# Design review: a minibinder against a MarR family regulator

The target was a MarR family transcriptional regulator from Pseudomonadota.

Target sequence: MEQQSSFSPTEQRLAVTAEHYPAFPAHKALLSRLIRHVQKAIQDQANASLRQWDLALPEYNALMMLYGTPDRKLTASALADAAGEKSANVTRLTNGLVARGLIARADGGSDRRVVYLSLTAEGIRTLESLLPAMSALVLQQTSRLEADEHAELERLLKKVLAGIEA

Starting binder: MSAQEIFQFLVEQVVQVIVRLSESGEASDEELERLAERQTEVARRLFGDDKAEQFRAIMEALLERLRAQR

Predicted starting complex, target first:
Amino acid sequence: MEQQSSFSPTEQRLAVTAEHYPAFPAHKALLSRLIRHVQKAIQDQANASLRQWDLALPEYNALMMLYGTPDRKLTASALADAAGEKSANVTRLTNGLVARGLIARADGGSDRRVVYLSLTAEGIRTLESLLPAMSALVLQQTSRLEADEHAELERLLKKVLAGIEA
Amino acid sequence: MSAQEIFQFLVEQVVQVIVRLSESGEASDEELERLAERQTEVARRLFGDDKAEQFRAIMEALLERLRAQR
């Protein structure tokens, strides 16, 4: 059996769309649809692994955003912006993480209007205990790419992103 | 990386985490057992039942050794 991917039905639908509306840029749209399909597959696998730690992907992403700073902290506004973003959802997310003892709040010292969020010791411990699993997942997800293919894909995705953000 | 290499990476990293937590006293034996169980289920999802049972055996041997050192 030729391995039919879960994307084949979308390829078929794009072909039919171009038959109905010949001006439709099906080969360009295929790229957009493929990116979204891959993102969903990555997300579903991450959620499945994170369930072992009773974490949802938005919670994991928030913890990783803090971990990815030198001091393991960000302003609440920076975290909300990076998390992409309904502010009521971000507020509930961070309140939940504080209640679980994984992050802590502090004021900004001289500017009390600034609220900082930081990983607690328990937050660091939890994150570091699950990182082997998430690291193995990322390695598996990218395992079919040679190093030059990985570098080229990264370059091309950034080029697409730059066009969108211009 | 091959599937075997990624499996070995997972084993090595989990061993390092468990040893660090055991030596620091940050985790009880029960917490270390739970972590090993969580990671075994990850190994099952990523590599299948045979690799998961291999991973479990490695974890059981590690945990037994660490308990004996206390």

All structures and binding effects described here were predicted by a model, and none is an experimental finding.

## L35I

Taken alone, L35I was predicted to bind less tightly than the starting design, which remained the baseline. On binder helix 2, Leu35 had rested against the target's Trp53 and Ser129, whereas isoleucine reached only Ser129. The two side chains are similarly hydrophobic, so the likely problem was shape: branching nearer the backbone may have drawn bulk away from the tryptophan ring.

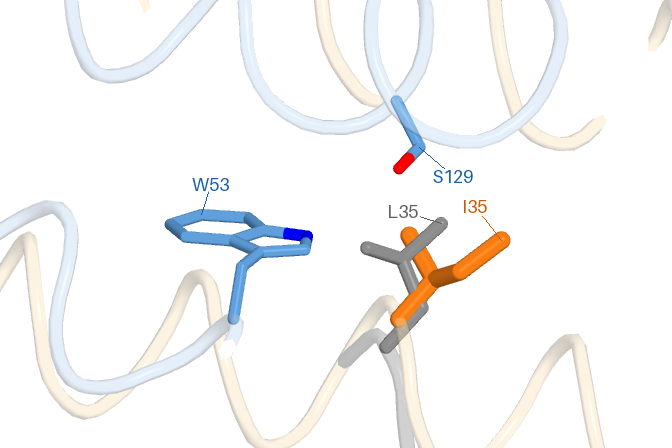
L35I beside target Trp53 and Ser129, with the old side chain in gray, the new one in orange and target residues in blue. The close-ups each come from a single predicted structure, whose polar contacts are dashed; the text goes by what most predictions agree on, which may be fewer bonds.

## R38T

Under R38T, modelled binding was far worse, and the mutant was dropped. Arg38, on binder helix 2, had lain along the target's Gln52 and Trp53 and hydrogen-bonded to the Gln52 backbone. Threonine still touched both but lacked the bond, and the binder's Leu35 lost contact with Trp53. A short, branched side chain probably covered this patch poorly.

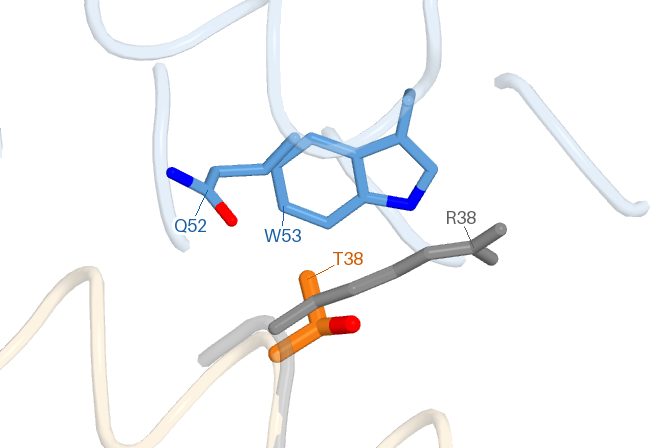
R38T with target Gln52 and Trp53.

## R20E

R20E was computed to be unfavorable for binding and was not kept. Arg20, on binder helix 1, had formed a salt bridge with the target's Glu128, while glutamate found no lasting partner. Reversing the charge removed an attraction and may have added repulsion.

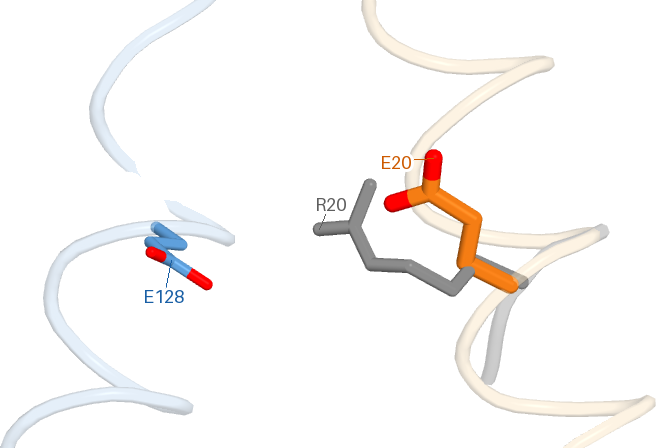
R20E with target Glu128.

## L46F

The change to L46F loosened the binder's predicted hold, so leucine stayed. From binder helix 2, Leu46 had contacted the target's Ala136, Leu137 and Gln140, with its backbone hydrogen-bonded to Gln140. Phenylalanine gave up both Ala136 and the bond, suggesting that a rigid ring could not settle into the same space.

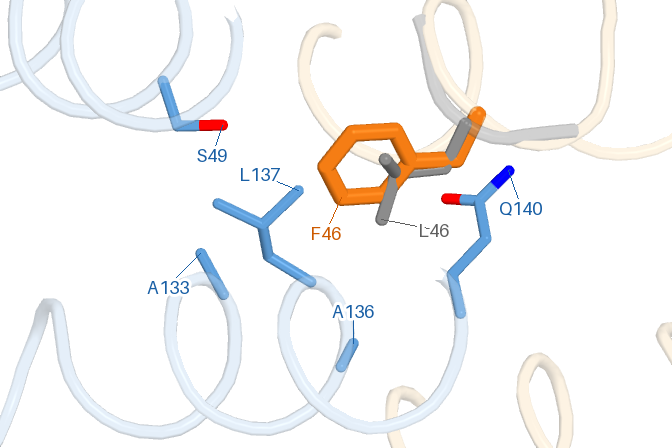
L46F with target Ala136, Leu137 and Gln140.

## E31D

On its own, E31D was expected to bind about as tightly as the baseline, which was retained. Neither acid at this position on binder helix 2 engaged the target consistently, so shortening the side chain presumably had little to disturb.

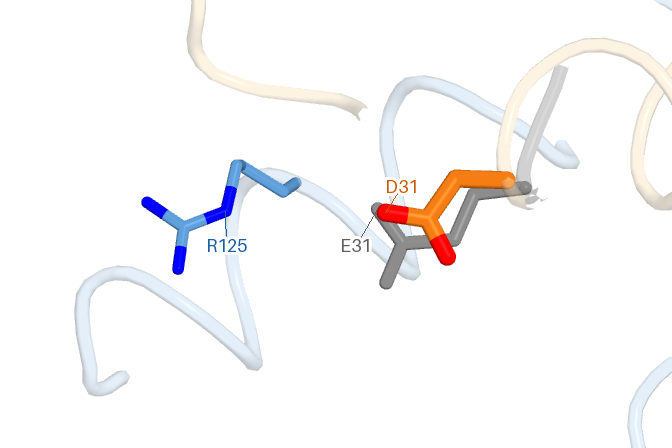
E31D with target Arg125.

## V17H

With V17H, predicted binding was worse, and valine was kept. Val17, on binder helix 1, had sat against the target's Ser129 and Pro132. Histidine traded Pro132 for the target's Glu128, and the binder's Leu35 came away from target Trp53. A compact nonpolar group appeared to suit the proline surface better than a larger, polar ring.

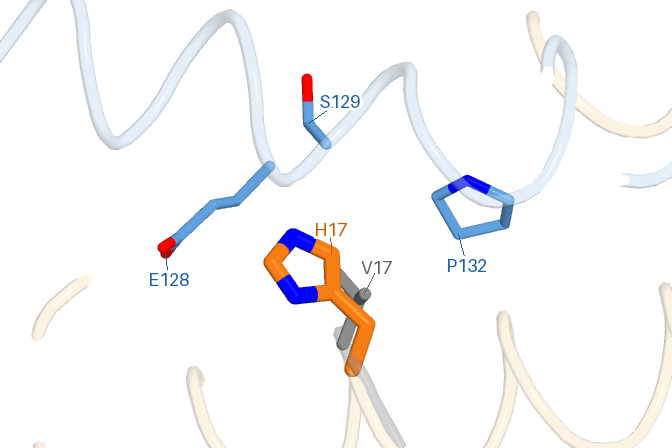
V17H with target Glu128, Ser129 and Pro132.

## R38K

R38K was favorable for modelled binding and became the new baseline. Lysine preserved the contacts with the target's Gln52 and Trp53, though not arginine's hydrogen bond to the Gln52 backbone. That bond was evidently dispensable, so threonine had more likely suffered from its shape: lysine and arginine both offer a long, positively tipped chain that can lie along an aromatic ring. The contacts did not explain lysine's advantage over arginine.

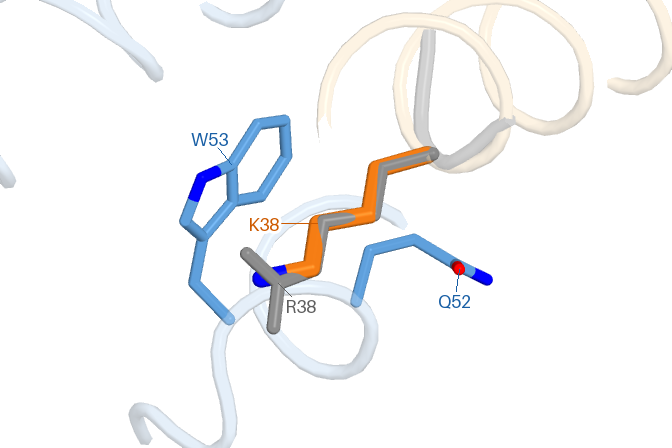
R38K with target Gln52 and Trp53.

## E26Y

The predicted effect of E26Y was a looser hold, and the mutation was discarded. In the R38K baseline, Glu26 in the loop between binder helices 1 and 2 formed a salt bridge with the target's Arg125. Tyrosine only grazed that arginine, and its neutral ring apparently could not make up for the lost charge pairing.

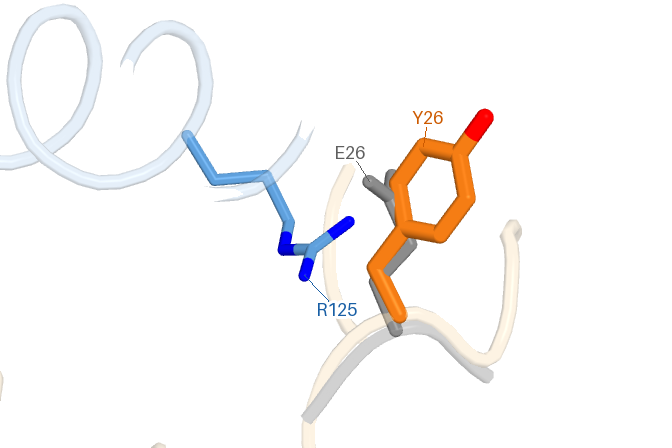
E26Y with target Arg125.

## E26D

Taken alone, E26D was predicted to bind about as well as the baseline and was not adopted. The binder's salt bridge to target Arg125 gave way to a hydrogen bond from the Asp26 backbone. Elsewhere, binder Arg45 gained a hydrogen bond to the backbone of target Ala48 and no longer sat near the like charge of target Arg51. These shifts may have balanced out, or keeping an acid in the loop may have been enough.

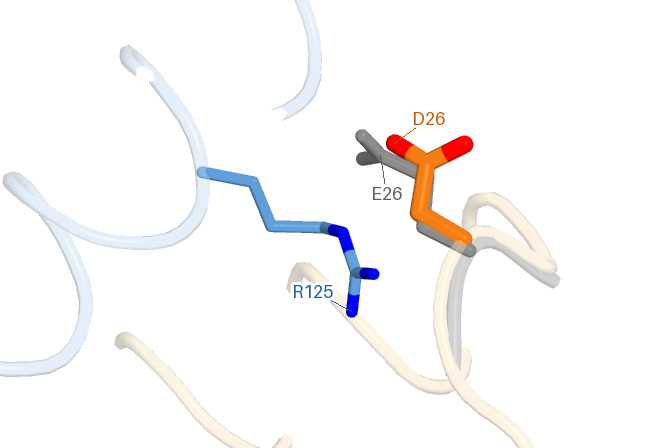
E26D with target Arg125.

## I6L

Under I6L, computed binding was worse, so the baseline stood. Ile6, on binder helix 1, had spanned the target's Ala136, Leu139 and Gln140, and leucine missed Ala136. Binder Arg45 made the same seemingly helpful shift as in the previous mutant without rescuing this one. Isoleucine's branch near the backbone probably filled space beside the small alanine.

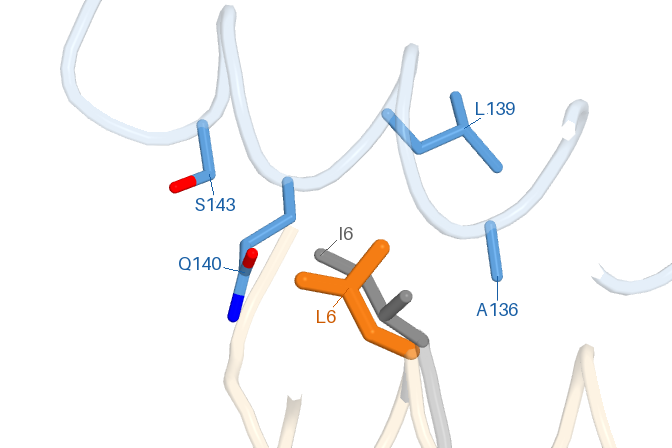
I6L with target Ala136, Leu139 and Gln140.

## Q39N

Q39N was predicted to favor binding and joined R38K in the baseline. Gln39, on binder helix 2, had touched the target's Trp53 and hydrogen-bonded to the backbone of its Ser129. Asparagine kept only the tryptophan contact. The shorter amide may have fitted with less strain, but the contacts alone did not account for the gain.

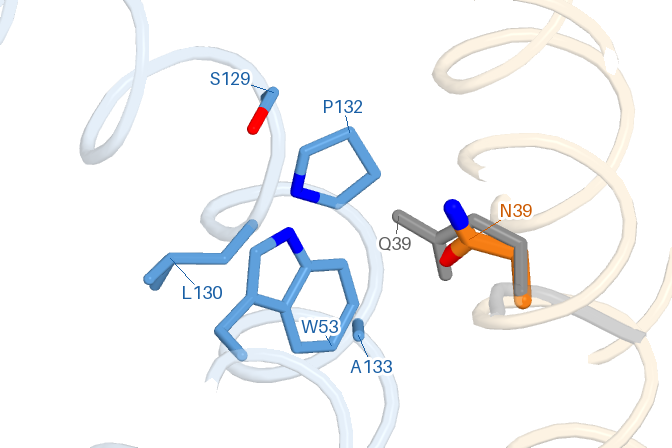
Q39N with target Trp53 and Ser129.

## V42L

The change to V42L made the modelled hold far looser, and valine stayed. Val42, on binder helix 2, had met both Trp53 and Ala133 of the target, while leucine met only Ala133. Binder residues Ile6, Val17 and Asn39 also parted from target Gln140, Ser129 and Trp53, respectively, although binder Lys38 gained a hydrogen bond to the target's Gln52 backbone. Such scattered losses suggested that the larger side chain had wedged the surfaces apart.

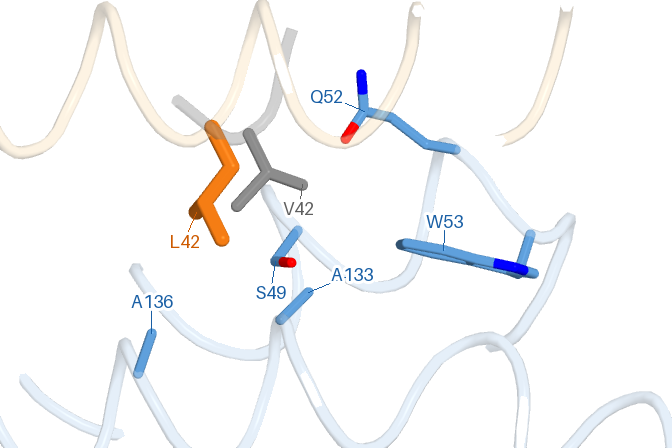
V42L with target Gln52, Trp53 and Ala133.

## E26D

Added to the baseline carrying R38K and Q39N, E26D was again expected to bind about equally well and was not kept. This time both Glu26 and Asp26 hydrogen-bonded to the target's Arg125 through the binder's backbone, an interaction that should depend little on side-chain length.

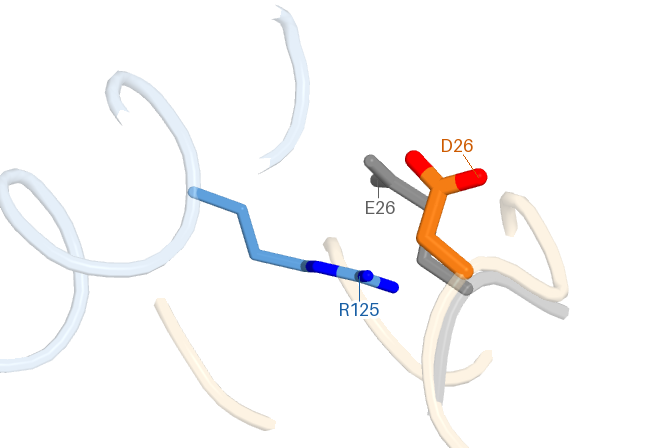
E26D beside target Arg125.

## V14Y

With V14Y, predicted binding was far worse, and the mutant was set aside. Val14, on binder helix 1, had touched only the target's Pro132. Tyrosine also reached target Ser129 and Ala133 and hydrogen-bonded to their backbones, but binder Val17 lost its grip on both Ser129 and Pro132. The large ring seemed to have made its new contacts by displacing a well-seated neighbor.

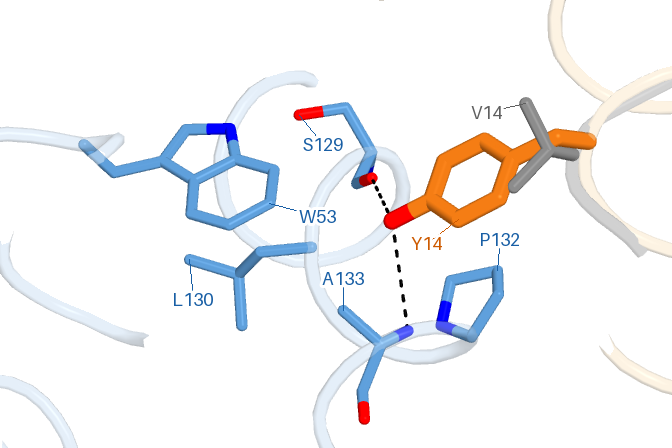
V14Y with target Ser129, Pro132 and Ala133.

## L10F

L10F was computed to be favorable for binding and was carried forward with R38K and Q39N. Leu10, on binder helix 1, had covered the target's Pro132 and Ala136. Phenylalanine kept both and added Ala133, while binder Glu26 came to rest against target Arg125. The small alanine side chains plausibly left room for a broad ring to bury more nonpolar surface.

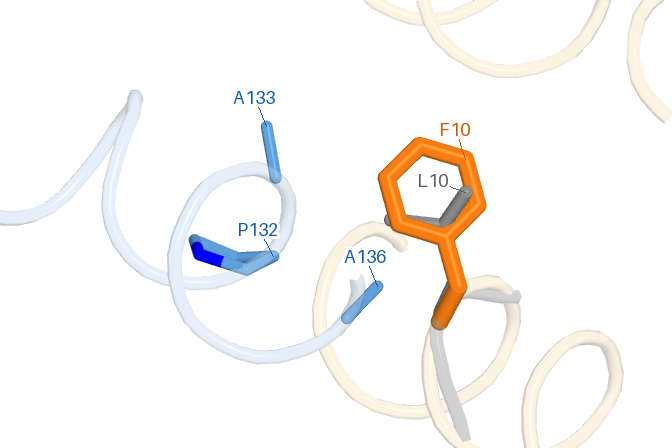
L10F with target Pro132, Ala133 and Ala136.

## L46M

L46M left the predicted hold neither clearly tighter nor looser, so leucine was retained. Methionine preserved the contacts with the target's Ala136 and Leu137 and the hydrogen bond from the binder's backbone to target Gln140. It also leaned against Gln140, and binder Phe9 reached Ala136, with no evident benefit. A flexible chain seemed acceptable where phenylalanine's ring had not been.

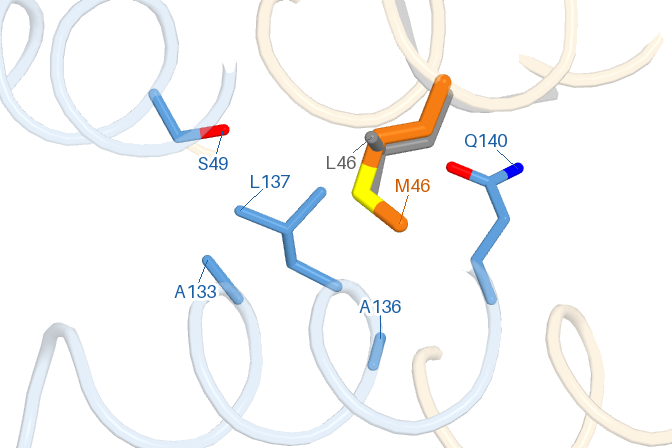
L46M with target Ala136, Leu137 and Gln140.

## L10F, R38K and Q39N together

The best design carried L10F, R38K and Q39N. It was predicted to bind far better than the starting design, and its interface was modelled with confidence.

Final binder: MSAQEIFQFFVEQVVQVIVRLSESGEASDEELERLAEKNTEVARRLFGDDKAEQFRAIMEALLERLRAQR

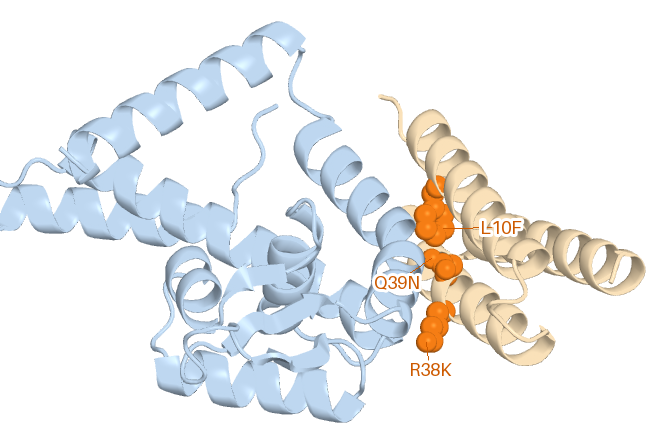
The final complex, with the target in pale blue, the binder in pale orange and the side chains changed by L10F, R38K and Q39N as orange spheres.

## What the predictions favored

Along binder helix 1, the predictions favored nonpolar side chains sized to the target surface from Ser129 to Gln140: isoleucine at position 6, phenylalanine at 10 and compact valines at 14 and 17. Binder Met1, Phe9, Gln13, Leu21 and Arg45 also lined the final interface, but their preferences went untested.

On binder helix 2, the target's Trp53 was best served by leucine at 35, a long lysine at 38, a short asparagine at 39 and a small valine at 42. Every mutant that lost a contact with this tryptophan had weaker predicted binding. Binder position 46 accepted leucine or methionine against target Ala136 and Leu137.

Among charged positions, the predictions favored an acid at binder position 26, facing target Arg125. They also preferred arginine to glutamate at binder position 20, although its salt bridge to target Glu128 was absent from the final model.

The binder changes to avoid were rings at 14, 17, 26 and 46, extra bulk at 42, a short branched residue at 38, and swaps between leucine and isoleucine at 6 and 35. Hydrogen bonds were a poor guide, since R38K and Q39N each gave one up while V14Y and V42L added them. The predictions instead favored side chains that fitted their own space and left their neighbors seated on the target.